# Editing a minibinder against a DUF7668 domain-containing protein

Our target was a DUF7668 domain-containing protein from Bacteroidales: MASIEEYKKRIQEFIYCLVRKDYQAVNNLMLANSVPIQDIRRVIEEYGCTIIPLPVKAFDLALSYQISDKQVDIYIPLWSEEEGQSDLTLSLSCFKNENKIKINDLEVL

The starting minibinder was: SGETEKLLKEAKAEFQGGLRRVRELGSDEPVKDNVQFAEEHFNRLAKKARAGKVTLSQIRKAFSNLMKIVRRFIPFLIERRRRAQQ

Predicted complex (target, then binder):
Amino acid sequence: MASIEEYKKRIQEFIYCLVRKDYQAVNNLMLANSVPIQDIRRVIEEYGCTIIPLPVKAFDLALSYQISDKQVDIYIPLWSEEEGQSDLTLSLSCFKNENKIKINDLEVL
Amino acid sequence: SGETEKLLKEAKAEFQGGLRRVRELGSDEPVKDNVQFAEEHFNRLAKKARAGKVTLSQIRKAFSNLMKIVRRFIPFLIERRRRAQQ
Repeated sequence: MASIEEYKKRIQEFIYCLVRKDYQAVNNLMLANSVPIQDIRRVIEEYGCTIIPLPVKAFDLALSYQISDKQVDIYIPLWSEEEGQSDLTLSLSCFKNENKIKINDLEVL
Repeated sequence: SGETEKLLKEAKAEFQGGLRRVRELGSDEPVKDNVQFAEEHFNRLAKKARAGKVTLSQIRKAFSNLMKIVRRFIPFLIERRRRAQQ
């Protein structure tokens, strides 16, 4: 219960910055070993959607797993103006005592 | 559409096998969450495929990505069950 709840706000903030195309803010929220933001932008552009902020219910559709006492891995669908829930799924890792997130991948499911 | 239905039938067989392995590891929230995520995304993919919205190559790639996620947690679920039996 508490693991994904602890990280929801920073995930929402990351997506909100991405929606606003504030890429400096997006980069500041990402750990350095993340995929480059340019790859995330390209995947969204090629998919062809307008990403929106996560609705409240988005986390009900997420998959999370406590990898260790200090790490949670999360898969969460992005949402778009055109479709609601998109087929783009964001893979990320959150770490205890770390405010930045690791973006692992963005893939179509 | 004959090729699409054949591909989906093959994918469904592999998918159900993967879910069977996951369900054998428990009936608690981590197992239920994995199954729910997997079923939602497989159903979305099948719906798009039958609507002609994706190519056979896209179906194969999306299904492969989904199965990677489903299988990703199997080692963790096995270890969780092993620890619970100590």

Nobody measured binding here; every structure and outcome came from computational prediction.

## A62Y+N65F

With A62Y+N65F applied to the binder's third helix, predicted binding fell far below that of the starting design, our baseline. Binder A62 had rested against target L109, while binder N65 lay against target E107 and hydrogen-bonded to the backbone of target V108. The variant could not be placed reliably on the target. Two aromatic rings may have crowded this spot, and phenylalanine cannot supply that hydrogen bond, but we could not separate the two effects. Neither edit was kept.

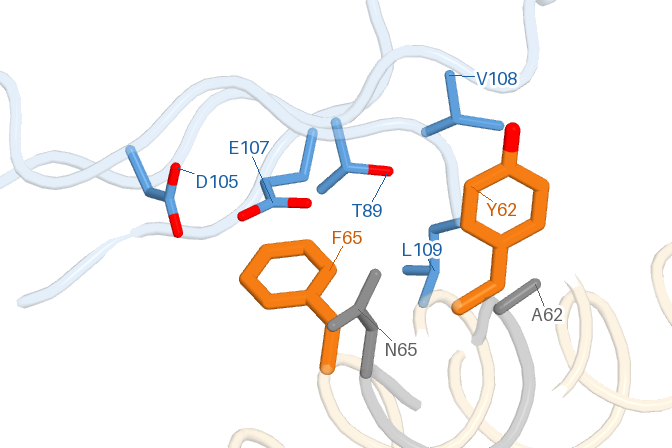
Binder edits A62Y+N65F, with old side chains in gray, new ones in orange, and target T89, D105, E107, V108 and L109 in blue. Only one of the repeated predictions is pictured each time, with dashes for its possible hydrogen bonds; the text counts only contacts that most of the models share.

## F37W+H41N

Per the model, F37W+H41N, in the second helix, probably impaired recognition of the target. Binder F37 had nestled against target L63, Y75 and L109. Tryptophan kept both leucines and hydrogen-bonded to the backbone of target L61, but lost Y75, as did binder F73. Binder N41 only grazed target L109, where histidine had packed. Binder L45 now touched that leucine, and binder R44 left target Q85 for the L109 backbone. The new contacts apparently did not repay the losses, and the baseline stood.

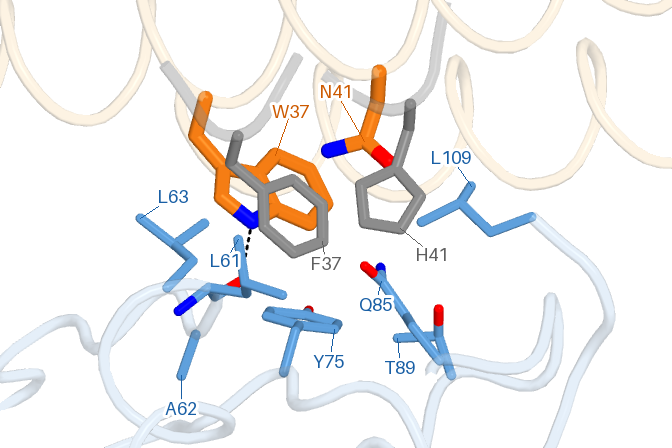
Binder edits F37W+H41N, with target L61, L63, Y75, Q85 and L109.

## Q16E+F37W

Set against the baseline, Q16E+F37W underperformed in the prediction. Binder position 16, in the first helix, had no lasting target contact with either side chain. Binder W37 again held target L63 and L109, and both it and binder F73 again lacked contact with target Y75. The repetition suggested that tryptophan fitted this hydrophobic patch less well than phenylalanine, although it was never tried alone. Both edits were dropped.

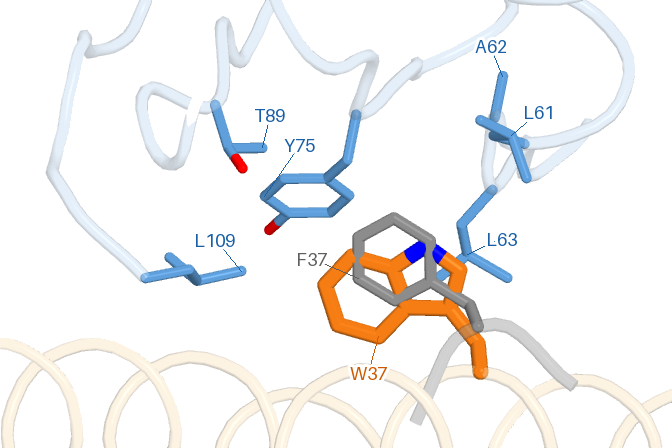
Binder edit F37W, with target L61, L63, Y75 and L109.

## P30F+R44M

For P30F+R44M, both in the second helix, predicted affinity was greatly diminished versus the baseline. Binder P30 had only brushed target Y65. Binder R44 had done much more, forming a salt bridge with target D87 and hydrogen bonds to the backbone of target Q85 and S86. Methionine offers a long chain without the charge or the donors, which may explain why no dependable complex emerged, though P30F could have contributed. The pair was discarded.

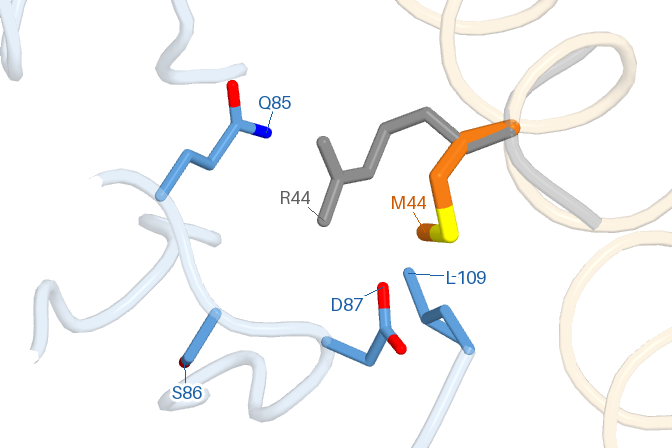
Binder edit R44M, with the variant laid onto the earlier design's pose beside target Q85, S86, D87 and L109.

## Q36E+K48E

Q36E+K48E, also in the second helix, sent predicted binding steeply downward. Binder Q36 had no regular partner on the target, but binder K48 had formed a salt bridge with target D87. Glutamate there would face a like charge, so repulsion was a plausible reason that the model found no convincing placement. We could not rule out a cost from Q36E, and neither edit went forward.

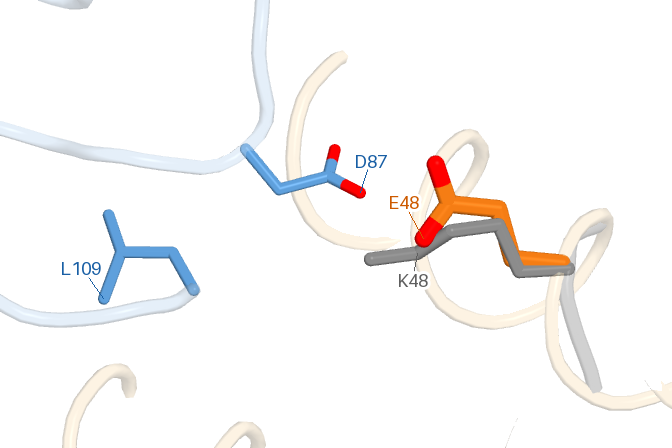
Binder edit K48E, with the variant laid onto the earlier design's pose beside target D87 and L109.

## H41L

With H41L applied alone, binding was predicted to be sharply reduced. Binder H41 had packed against target L109, and you might expect one leucine to welcome another. Yet the binder no longer had a well-defined position on the target. Perhaps this site needed a polar or flat side chain, and branched, greasy leucine offered neither. The baseline kept its histidine.

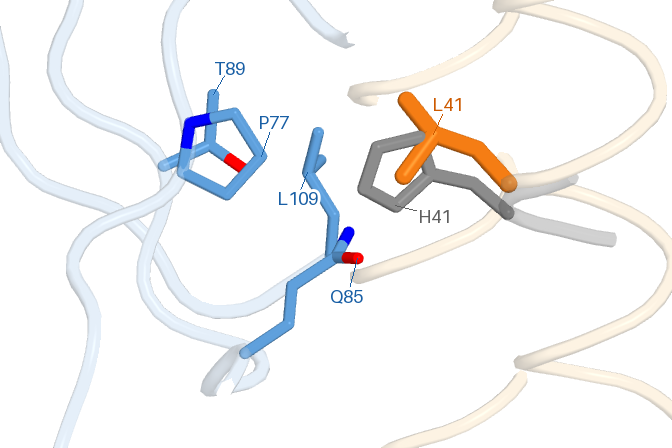
Binder edit H41L, with target P77, Q85, T89 and L109.

## G18L

Per the model, G18L probably weakened recognition of the target. Neither glycine nor leucine at this first-helix position touched the target consistently, so the contacts did not explain the loss. The added bulk might have disturbed packing among the binder's own helices. The edit was left behind.

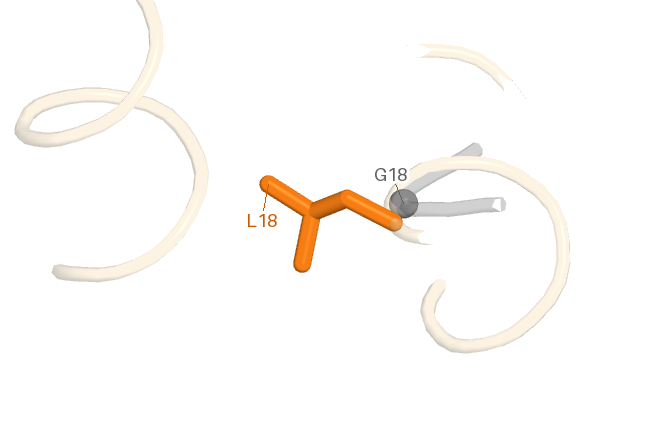
Binder edit G18L, with no target residue near enough to draw.

## H41E

Compared with the baseline, H41E underperformed by a wide predicted margin. Where binder H41 had leaned on target L109, there was now no trustworthy arrangement to inspect. With target D87 nearby, a negative charge may have been unwelcome; polarity alone was evidently not enough here. The starting design remained the baseline.

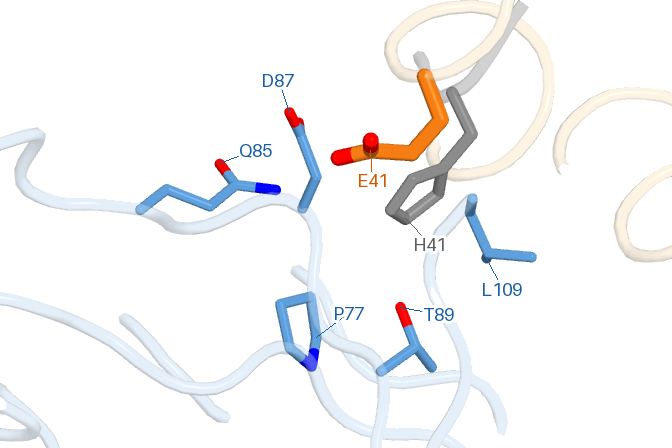
Binder edit H41E, with the variant laid onto the earlier design's pose beside target P77, Q85, D87, T89 and L109.

## H41N+R81I

For H41N+R81I, predicted affinity improved over the baseline. Binder N41 preserved the packing against target L109, while binder position 81, in the third helix, made no stable target contact before or after. Asparagine's small, neutral amide may have suited a site where leucine and glutamate had fared badly, and its earlier setback may have reflected the accompanying F37W. Still, no new contact explained the gain, and neither edit could claim it alone. Both entered the new baseline.

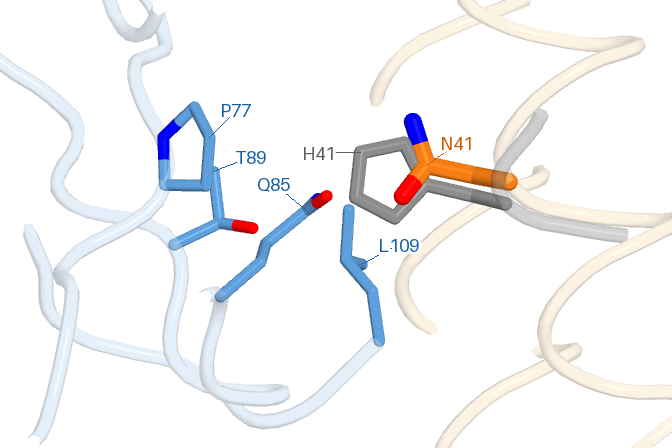
Binder edit H41N, with target P77, Q85, T89 and L109.

## R44M+F76W

Under R44M+F76W, the direction of modelled binding was strongly downward. The binder shifted on the target. Its M44 touched target M1, replacing arginine's contacts with target Q85, S86 and D87. In the third helix, binder F76 had covered target Y65 and I67, but tryptophan found no lasting partner. Binder K48, L66 and F73 also lost their packing against target D87, L109 and L63, respectively. Both variants containing R44M had now fared badly, implicating the loss of arginine without isolating it. The baseline was unchanged.

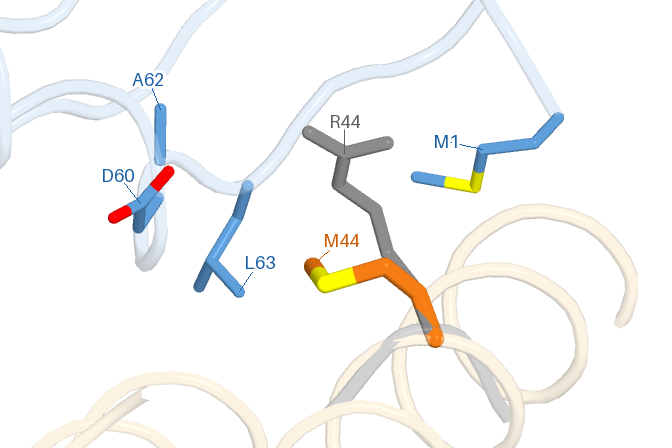
Binder edit R44M, with the old binder laid onto the new pose beside target M1, D60, A62 and L63.

## P75A

With P75A applied, predicted binding to the target was enhanced. Binder position 75, in the third helix, did not itself engage the target in either form. Elsewhere, binder N34 gained packing against target L63, and binder F37 against target A62. Meanwhile binder L66 let go of target L109, and binder F73 of target L63 and Y75. Proline interrupts a helix's backbone hydrogen bonds, whereas alanine favors helices, so a more regular helix may have seated the binder better. P75A joined H41N+R81I in the baseline.

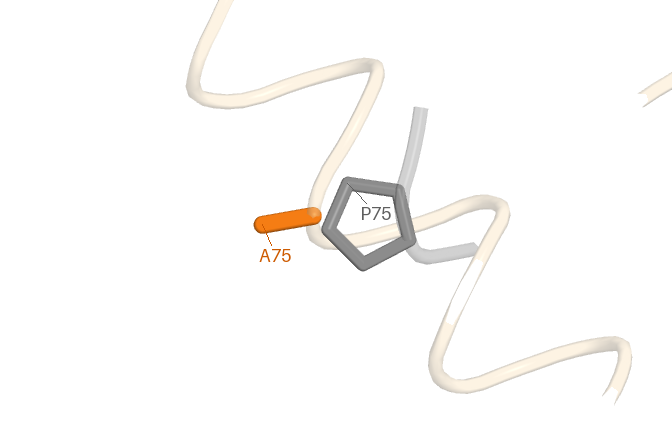
Binder edit P75A, with no target residue close enough to show.

## K12E

According to the model, K12E probably impaired recognition. This first-helix position had no persistent target contact with either charge, although binder F37 lost its new contact with target A62. The charge reversal might have acted indirectly, through the binder's fold or its attraction to an acidic site, but the contacts left the cause open. Lysine stayed.

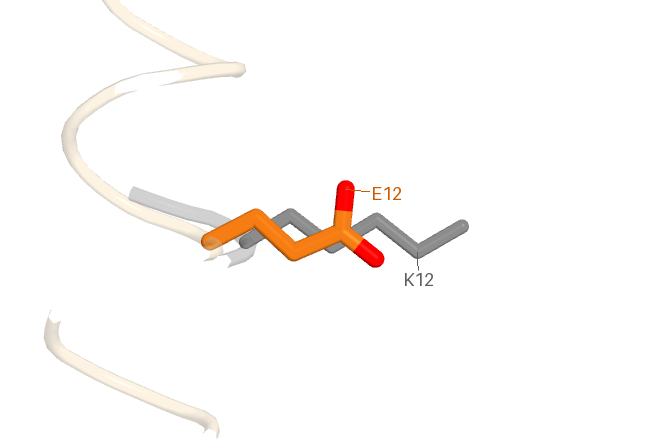
Binder edit K12E, with no target residue within drawing range.

## P30A+A62S

In predicted standing, P30A+A62S roughly matched the baseline. Alanine at binder position 30 gave up proline's faint touch on target Y65, while binder S62 packed against target L109 as alanine had. Removing a proline, then, did not automatically bring a gain. Neither edit was adopted.

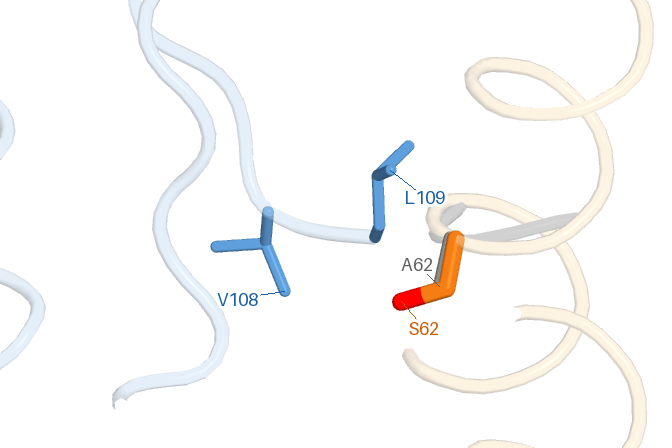
Binder edit A62S, with target V108 and L109.

## A62S

For A62S alone, the baseline's predicted affinity was essentially retained. Binder S62 again sat against target L109. Serine is only a little larger than alanine, so small size may have been what mattered, consistent with the poor showing of the pair that put tyrosine here. The baseline kept alanine.

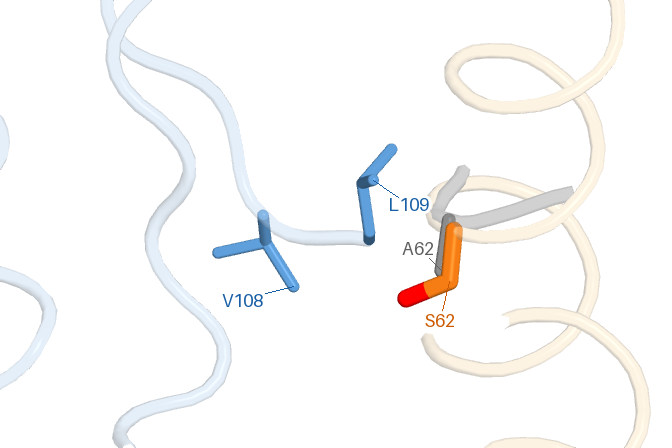
The single binder edit A62S, beside target V108 and L109.

## V54L

V54L moved expected binding in no clear direction. This binder loop position had no sustained target contact before or after, and the swap preserved its hydrophobic character. Binder N34 lost its packing against target L63 at no evident cost, suggesting that this contact was dispensable. The edit was not carried forward.

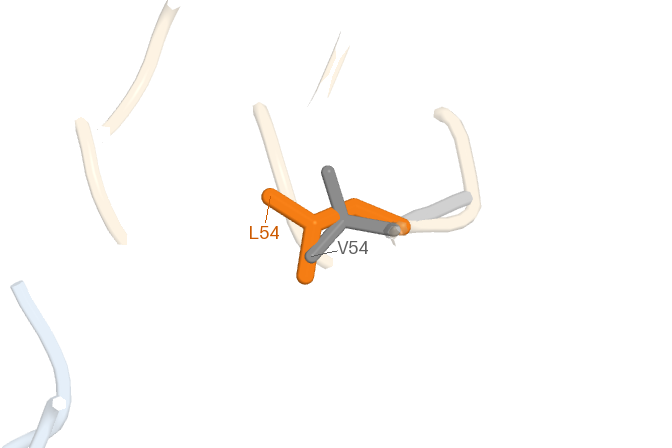
Binder edit V54L, with no target residue near enough to appear.

## R72W

With R72W applied to the third helix, computed binding was greatly reduced. Binder R72 had formed a salt bridge with target D73. Tryptophan instead lay on target Y65 and I67, and binder F76 lost its hold on that tyrosine. Binder N34 and N65 gained hydrogen bonds to target Y65 and E107, respectively, while binder N34 and F37 lost packing against target L63 and A62. It seemed that the ring had sacrificed a useful charge pair to compete for an occupied patch. Arginine stayed.

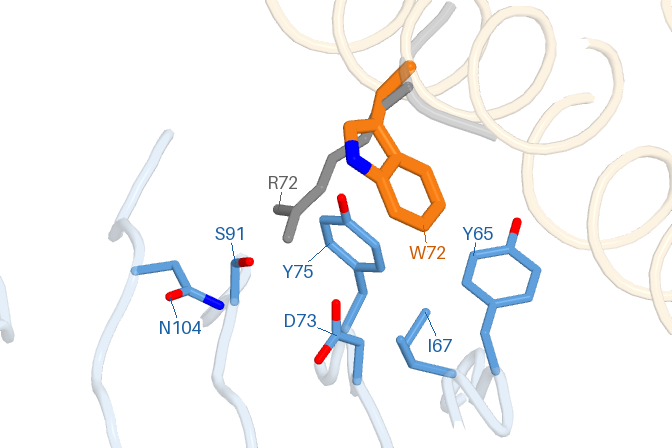
Binder edit R72W, with target Y65, I67, D73 and Y75.

## N65M

Per the model, N65M probably damaged recognition severely. Binder N65 had packed against target E107 and hydrogen-bonded to the backbone of target V108; with methionine, no reliable bound arrangement remained. Like phenylalanine earlier, methionine lacks a side-chain donor, and this single edit strengthened the inference that the amide's bond to the target strand mattered. The baseline held.

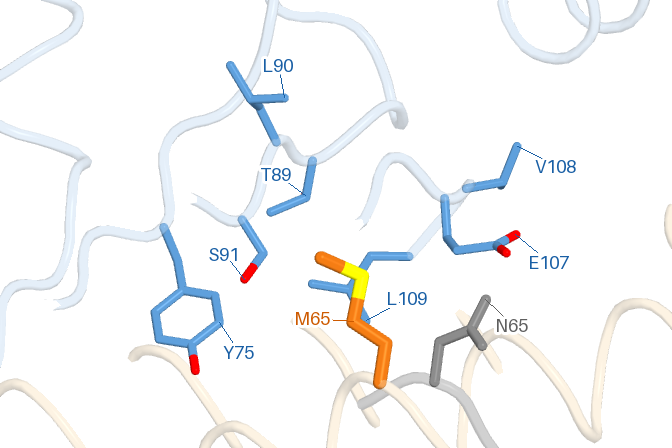
Binder edit N65M, with target Y75, T89, S91, E107, V108 and L109.

## F76L

Against the baseline, F76L came out about level in the prediction. Binder L76 covered target Y65 and I67 as phenylalanine had, and binder P30 now packed against that tyrosine too. The patch seemed to accept a medium-sized hydrophobic side chain without needing a ring. The edit was not retained.

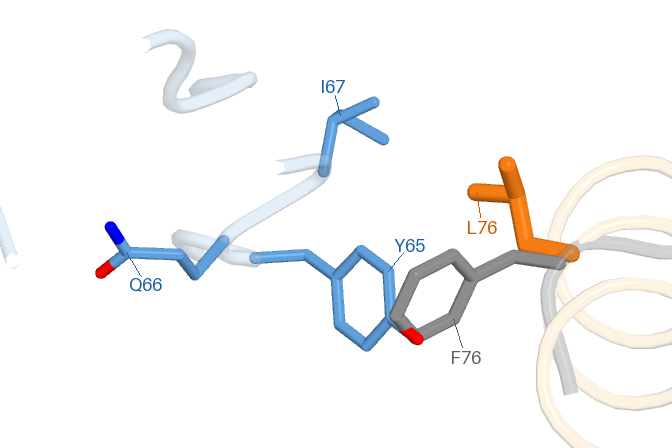
Binder edit F76L, with target Y65, Q66 and I67.

## H41N+P75A+R81I

The best design overall carried H41N+P75A+R81I. It was predicted to bind far better than the start, with a confidently modelled interface.

Its sequence was: SGETEKLLKEAKAEFQGGLRRVRELGSDEPVKDNVQFAEENFNRLAKKARAGKVTLSQIRKAFSNLMKIVRRFIAFLIERIRRAQQ

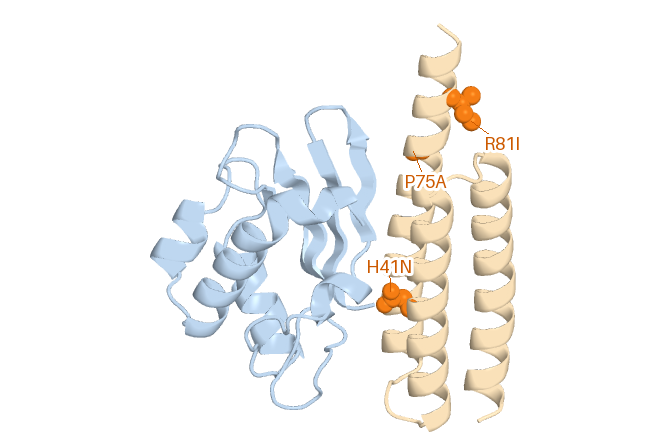
The whole final complex, with the target in pale blue, the binder in pale orange, and the H41N+P75A+R81I side chains as orange spheres.

So what did this target want from a binder? The predictions favored a hydrophobic center presented by the second and third helices. Binder F37 met target A62, L63, Y75 and L109, with binder I69 also covering the latter two. Beside target L109, they favored neutral, polar asparagine at binder position 41, introduced together with R81I, and a small alanine or serine at 62. Binder F73 met target Y65, and either phenylalanine or leucine at binder position 76 covered target Y65 and I67.

Around that center, the predictions favored keeping specific polar partners: positive binder R44 and K48 for target D87, binder R72 for target D73, and the amide of binder N65 for the backbone of target V108. Away from direct contact, they preferred alanine to proline at binder position 75.

As for what to avoid in the binder, single edits argued against leucine or glutamate at 41, methionine at 65 and tryptophan at 72, along with G18L and K12E outside the interface. Paired edits argued, less directly, against larger rings at 37, 62 and 76, and against giving up the positive charge at 44 or 48. Wherever a variant traded one of the polar partners for a hydrophobic side chain, predicted binding fell sharply.